# Designing a nanobody against RimM

The target is ribosome maturation factor RimM from Bacteroidales.

Target sequence: MIREEEVIYIGRITRYRGIIGEVELQFTNDAFDRGEAEYLVLKRDGILVPYFWEEYRFKNDSTVILKLVDIDTEAAAKRLVGAEVFYPAAAISEEDADTLPSLKALVGFEVSDQQDSSLGRITDVDDSSVNILLSLSSGHLIPYHDDFLLHYDLQKKILQLNLPEGILDLI

Starting nanobody, numbered sequentially along the chain: QLQLVESGGGLVQAGGSMRLSCAASGSFFVVLDGWHRQAPGKQRELVAAIGYGSTNIDDSVKGRFTISRDNTKNTVYLQMNSLKVEDTAVYYCARLTREGSNFNAYWGQGTQVTVSS

Predicted structure:
């Protein structure tokens, strides 16, 4: 049985498409495109049920056309419309592991921006989705991405990030 | 282009409640949603933020305000209870999206909340 804490929400099936069982997934989370899992998890009648995917293609920047294994008819696809869709959390890879020992090890680090202005101390790291969030001692949440990393010192517990302008506006 | 539209603001008596809504038009990979406010003569300040597994509520409103998100409606809510005159401000919703390592912030136009004594 798949439990809620083992998955992350990625979107909803909004339409069925054609006669061969394709569906449209409107997504708000792209974990399915970055992770290693070969299945998605749909919530059916309050139960999380795995469905293996065969292929998908983007319709636009928020919608994919998805073909699921054993969903081969219009009627089968129609029954899935409205279902919430999730991705297995354990299948999400950490692309920045090569530059840092572990993201959780950053708890306690002092963070500064590209102008060496202090942003505070990291009190928690949320790696439950592909969008890694650092909780600061101020209470603010900032995203981490490997491309932001300017400098780190494991002994001094210092982390310097080049944060895009849009992020700075939110903290 | 993503647009954020706030609703639910207005005039309320101290001690009352109000729910703000932020409807997003368009779809992007969402990193973080938040509510900010700007009182007259003050700088804009973060009120609450919600990520996937994390939330932040500013200490000045902790216990009174709650942030939530309805992914099926692409809408973020701010429930404001036990309102005080000092909560009077323009409230803005904001959304951080990404594409790869490119992050973009979007702001709503704001909704006025006025708390009368």

All structures and binding effects here, however plausible, are computed rather than measured.

## CDR1 and CDR2

What happens when the binder takes Val30 to Tyr and Ser54 to Asn? In the starting design, our first reference, the Val30 backbone hydrogen-bonds to target Asn131, while Ser54 bonds to target Asp126 and rests on Leu141. The mutant is predicted to bind worse and is dropped. It has no reliable modelled placement, so contacts cannot explain the loss.

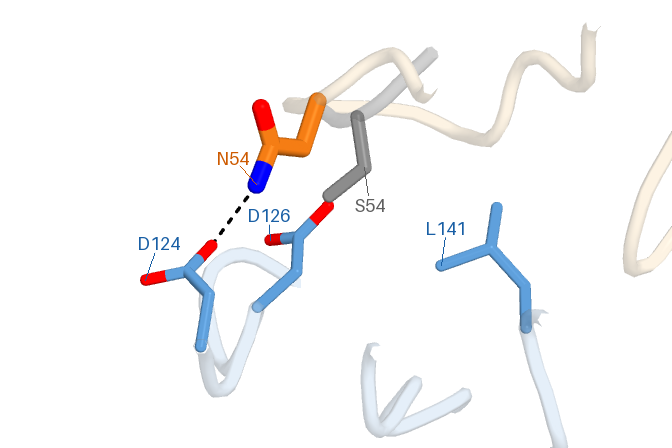
Ser54 to Asn near target Asp124, Asp126 and Leu141, with the old side chain gray, the new one orange and target residues blue. Dashes in these pictures mark polar contacts in a single prediction; the text counts only contacts that most of the models share.

How does the binder fare with Phe29 to Ile and Ser54 to Gly? Phe29 lies against target Phe27, and Ser54 bonds to target Asp126 through both backbone and side chain. Predicted binding is weaker, so the reference stays. The pose is uncertain, but losing either the aromatic ring or the hydroxyl could matter.

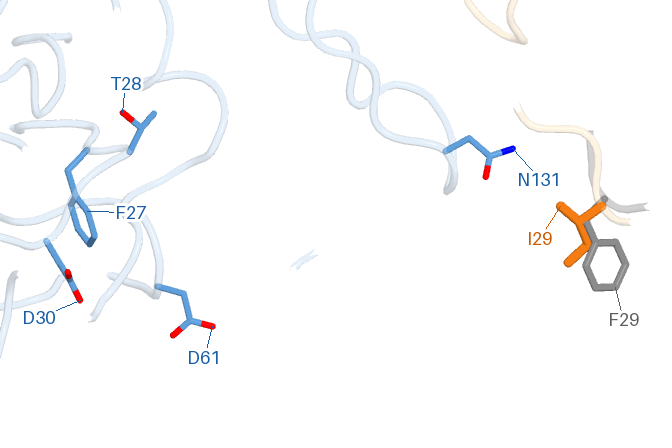
Phe29 to Ile near target Phe27, Asp30 and Asn131.

What about Gly51 to Phe with Asn56 to Thr, both in CDR2? Gly51 grazes target Leu133 and Leu141, while Asn56 bonds to the target's Gly139 backbone and touches Leu141. The pair is predicted to be severely damaging and is discarded. No dependable pose emerges; a ring may not fit where glycine sat, though threonine could also contribute.

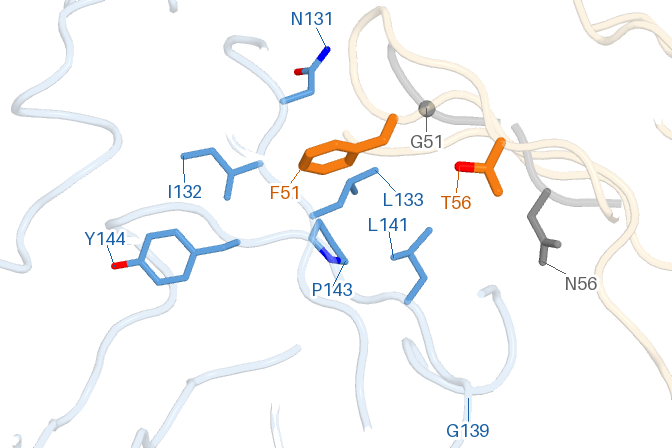
Gly51 to Phe and Asn56 to Thr near target Leu133, Gly139 and Leu141.

What does the binder's Asn56 to Asp do alone? It replaces the amide beside target Gly139 and Leu141 with a similarly sized acid. This is predicted to weaken binding and is not kept. The placement is unresolved, but a plausible cause is that aspartate cannot donate a hydrogen bond and brings charge to a largely nonpolar spot.

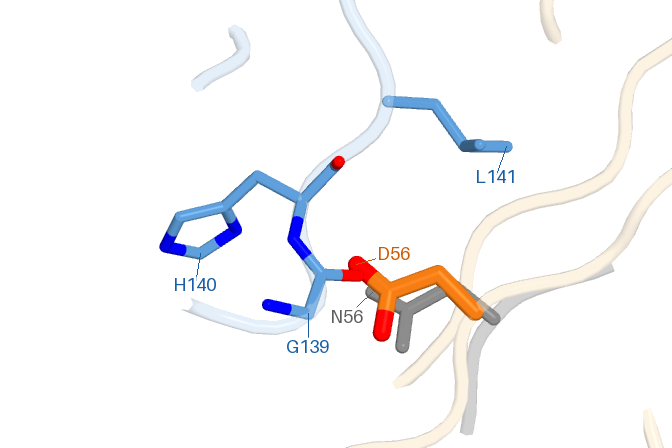
Asn56 to Asp beside target Gly139, His140 and Leu141.

How does Phe28 to His in CDR1 turn out? The original ring only brushes target Asp61. The mutation is predicted to be tolerated, with little change, and the reference stands. Histidine makes no lasting contact, suggesting that this position is peripheral.

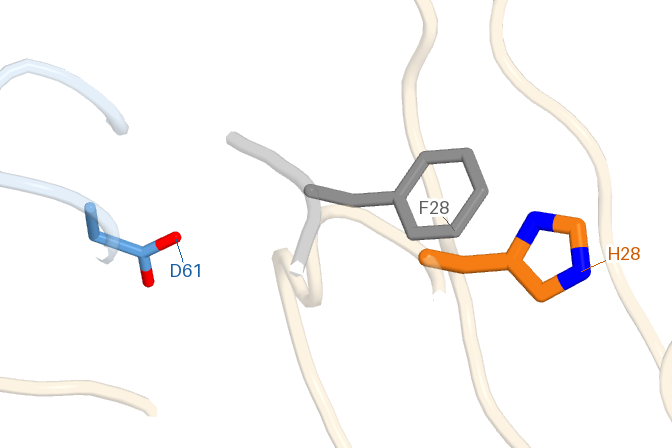
Phe28 to His near target Asp61.

What if the binder takes Asn56 to Tyr? Again, the asparagine bonds to target Gly139 and leans on Leu141. Predicted binding is stronger, and this mutant becomes the reference. The pose shifts, with tyrosine lying across target Gly139, His140 and Leu141. Binder Leu46 reaches target Ile171, while contacts from binder Phe103 to target Pro143 and binder Ala105 to target Gly166 lapse. Broad aromatic packing seems to suit this patch better than a short polar group.

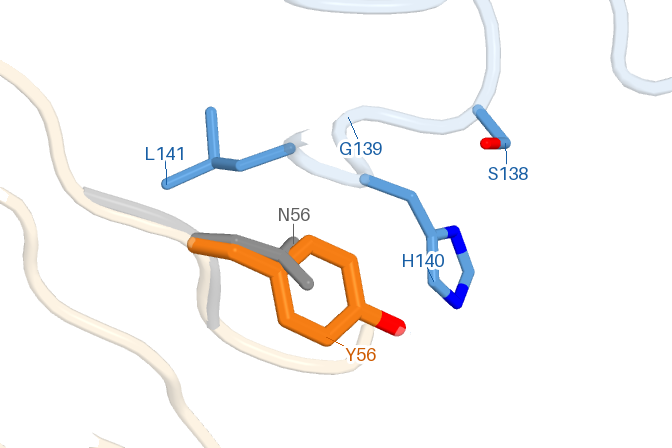
Asn56 to Tyr beside target Gly139, His140 and Leu141, with the old binder overlaid on the new pose.

## CDR3 and its neighbouring loops

What follows from Gly51 to Leu in CDR2 and Ser101 to Arg in CDR3? Gly51 sits just within reach of target Leu133 and Leu141, and Ser101 hydrogen-bonds to target Asp147. The mutant is predicted to bind far worse and is set aside. Its pose is unreliable. Crowding at position 51 would fit the phenylalanine result too, but neither mutant isolates that position.

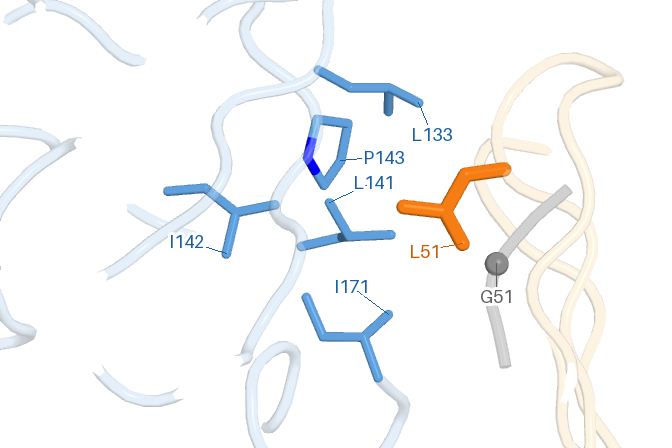
Gly51 to Leu near target Leu133, Leu141 and Pro143.

How does CDR3 respond to Gly100 to Trp and Phe103 to Met? Gly100 has no stable partner, whereas Phe103 nestles against target His145, Phe148 and Ile167. The pair is predicted to be damaging, leaving the reference in place. In a shifted pose, tryptophan merely skims target Glu38, and methionine meets target Pro143, Phe148 and Ile167 but not His145. Perhaps the added ring offers too little to offset the lost one.

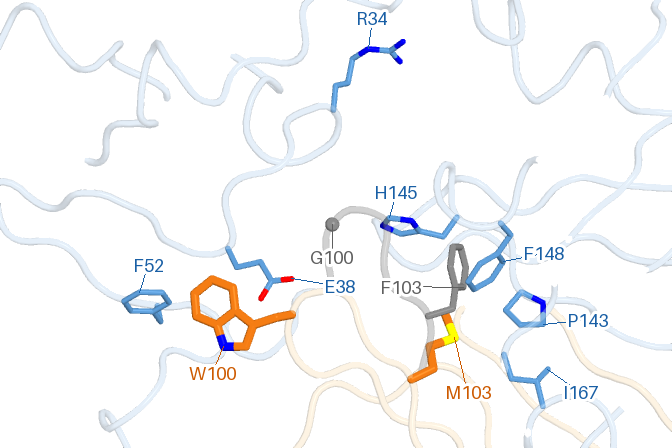
Gly100 to Trp and Phe103 to Met with target Glu38, Pro143, His145, Phe148 and Ile167.

What comes of Tyr52 to Asp and Gly53 to Ser in CDR2? Tyr52 rests on target Ser128 and Ser129, and the Gly53 backbone bonds to target Asp126. Together they are predicted to be advantageous, and both enter the reference. Asp52 hydrogen-bonds to target Ser129 and Asn131, and Ser53 to target Ser128. Binder Ala105 regains target Gly166, while binder Leu46 leaves target Ile171. Small polar side chains probably complement this polar loop, though the credit cannot be divided.

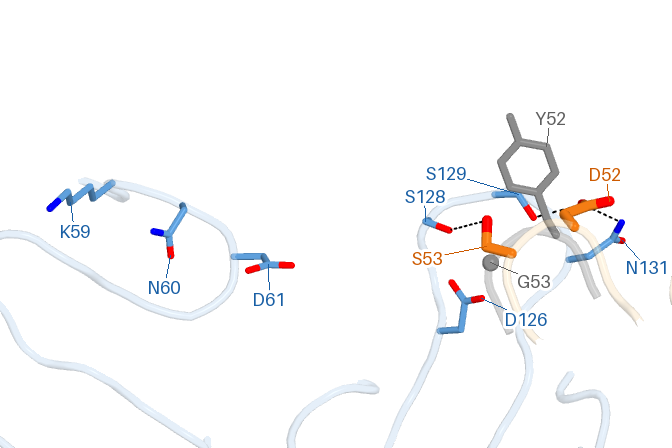
Tyr52 to Asp and Gly53 to Ser near target Asp126, Ser128, Ser129 and Asn131.

What is the effect of the binder mutations Phe29 to Trp and Phe103 to Arg? Phe29 now touches target Val130 and Asn131, and Phe103 still meets target His145, Phe148 and Ile167. Predicted binding is much weaker, and neither is retained. No trustworthy pose is available, but a charge among hydrophobic residues could be costly, as could extra bulk at position 29.

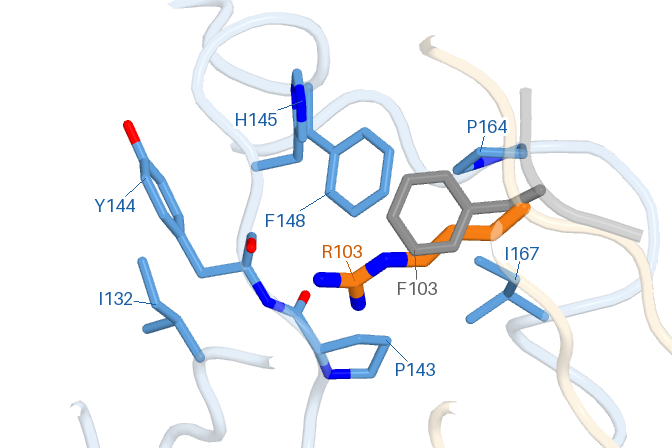
Phe103 to Arg, overlaid on the reference pose, near target His145, Phe148 and Ile167.

## The target's acidic strand, polar loop and hydrophobic helix

What does Ser54 to Lys do in the binder? The serine bonds to target Asp126 and touches Leu141. Predicted binding is about the same, so serine stays. Lysine forms a salt bridge with target Asp124 and lies along Asp126 and Leu141, while binder Ser53 gains a bond to Asp126. These gains may only balance the lost serine bond and the cost of ordering a flexible chain.

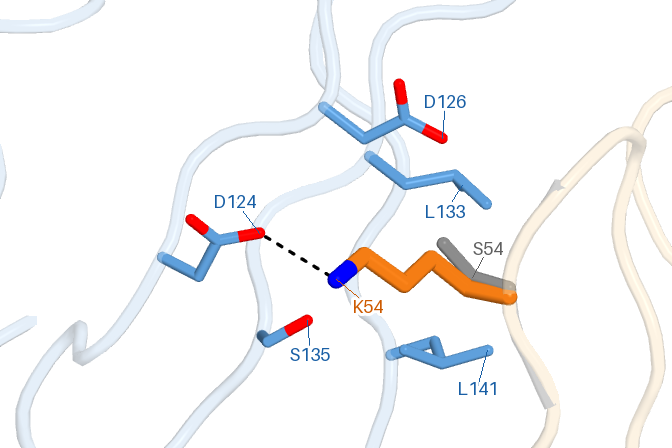
Ser54 to Lys beside target Asp124, Asp126 and Leu141.

And Ser54 to Met combined with Ala94 to Val at the base of CDR3? Ser54 bonds to target Asp126, and Ala94 sits against target Leu170. This is predicted to weaken binding greatly and is rejected. Methionine touches target Leu133 and Leu141 without that bond, and valine still meets Leu170. Amid other gains and losses, binder Tyr56 leaves target Gly139 and His140, and binder Leu32 leaves target Leu133. Either larger side chain might disturb the surrounding fit.

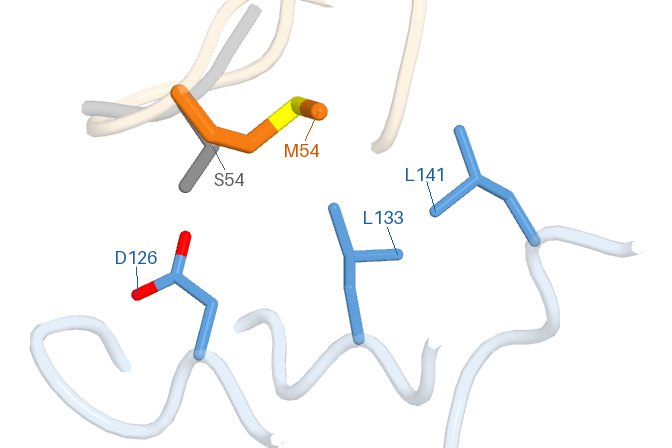
Ser54 to Met near target Asp126, Leu133 and Leu141, with the old binder overlaid on the new pose.

How do Val31 to Gln in CDR1 and Arg98 to Tyr in CDR3 fare? Val31 contacts target Asn131, and Arg98 lightly brushes target Val130, Asn131 and His145. The mutant is predicted to bind worse and goes no further. Glutamine bonds to target Asn131 and His145, and tyrosine rests on His145, but binder Ser101 loses its bond to target Asp147. That loss may outweigh the additions.

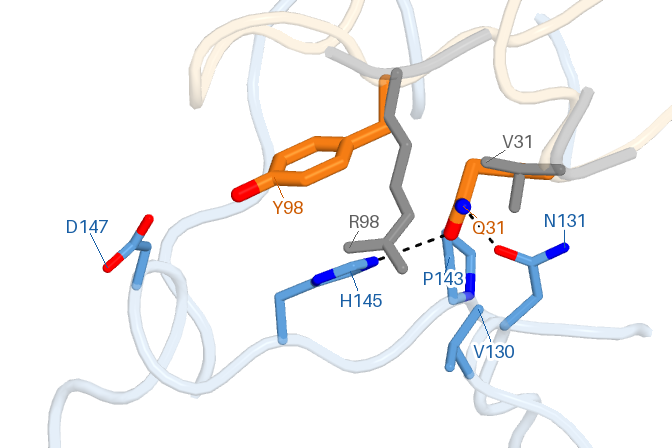
Val31 to Gln and Arg98 to Tyr near target Asn131, His145 and Asp147.

What if the binder pairs Ser53 to Thr with Ala94 to Val? Ser53 bonds to target Ser128, and Ala94 touches target Leu170. Predicted binding is weaker, and the reference holds. Threonine bonds to target Asp126 and Ser128, and valine stays on Leu170, but binder Ala105 loses that leucine. Valine is suspect because it recurs in unfavorable mutants, although it is never tested alone.

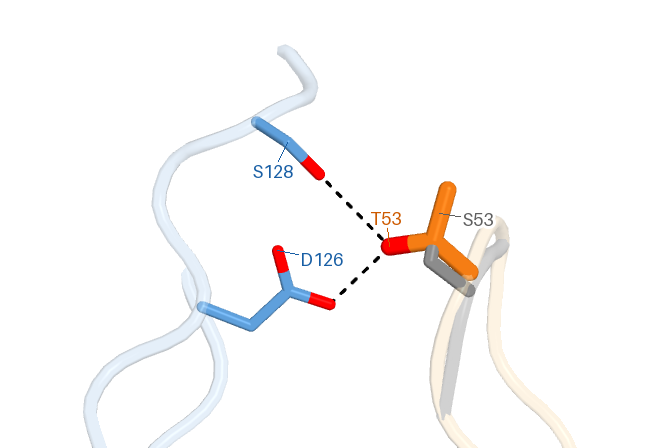
Ser53 to Thr beside target Asp126 and Ser128.

Where do Phe29 to Asn and Ser54 to Arg take the binder? Phe29 lies on target Val130 and Asn131, while Ser54 engages target Asp126 and Leu141. The pair is predicted to strengthen binding and joins the reference. Asn29 hydrogen-bonds to target Asn131, and Arg54 forms salt bridges with target Asp124 and Asp126 while still touching Leu141. Binder Ser53 gains a bond to Asp126 as binder Asp52 loses its bond to Asn131. Arginine's broad charged tip may span the acids better than lysine does, but Asn29 could also account for the gain.

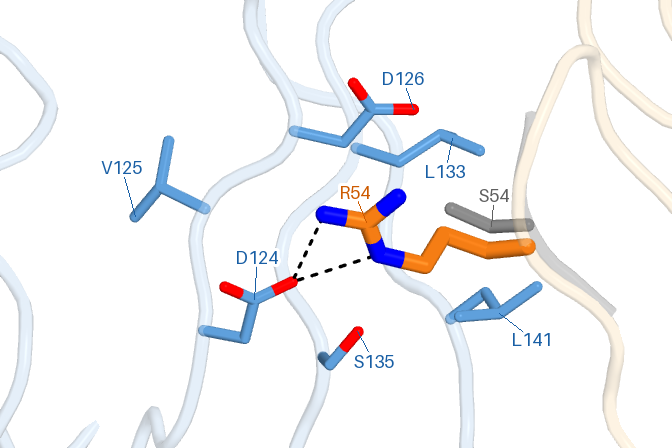
Ser54 to Arg beside target Asp124, Asp126 and Leu141.

What results from Arg54 to Lys in CDR2 and Leu96 to Phe in CDR3? Arg54 pairs with target Asp124 and Asp126, and Leu96 fits against target Pro143, Ile167 and Leu170. The combination is predicted to be damaging and is not adopted. Lysine keeps the Asp124 salt bridge only. Phenylalanine adds target Pro164, but binder Phe103 loses target Ile167, and binder Arg98 and Ser101 lose bonds to target Val130 and Asp147, respectively. Reduced charge pairing, a displaced CDR3 or both may be responsible.

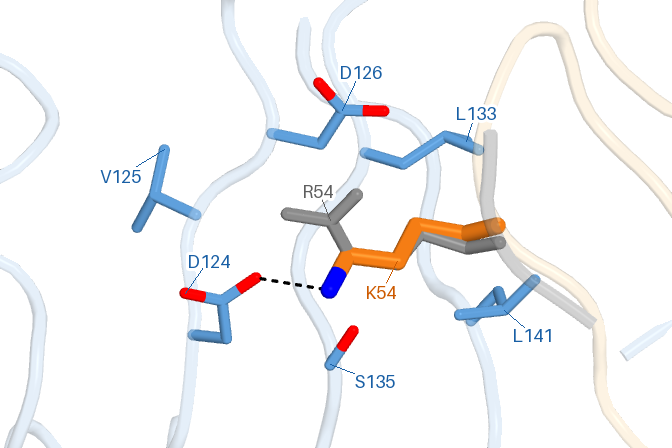
Arg54 to Lys beside target Asp124, Asp126 and Leu141.

## The whole interface

The best design carries Phe29 to Asn, Tyr52 to Asp, Gly53 to Ser, Ser54 to Arg and Asn56 to Tyr. It is predicted to bind far better than the start, with a confidently modelled interface.

Final sequence: QLQLVESGGGLVQAGGSMRLSCAASGSFNVVLDGWHRQAPGKQRELVAAIGDSRTYIDDSVKGRFTISRDNTKNTVYLQMNSLKVEDTAVYYCARLTREGSNFNAYWGQGTQVTVSS

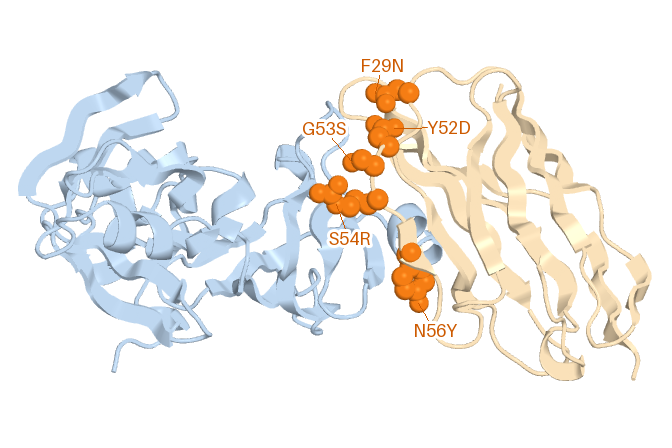
The final complex, with the target pale blue, the binder pale orange and side chains that differ from the start as orange spheres.

The predictions favor small polar groups at binder positions 29, 52 and 53, facing target Asn131, Ser129 and Asp126, and arginine at 54 against the acidic strand. These arrive in pairs; only tyrosine at 56, covering target Gly139 to Leu141, shows a predicted benefit alone.

They also favor keeping the binder's hydrophobic Leu32 on target Leu133 and Leu141, and its Ala94, Leu96, Phe103, Ala105 and Trp107 on the surface around target Phe148, Ile167 and Leu170, with binder Ser101 bonded to target Asp147.

They disfavor aspartate at binder position 56. Less certainly, since the evidence comes from paired mutations, they argue against enlarging Gly51, Ala94 or Leu96, or replacing the ring of Phe103.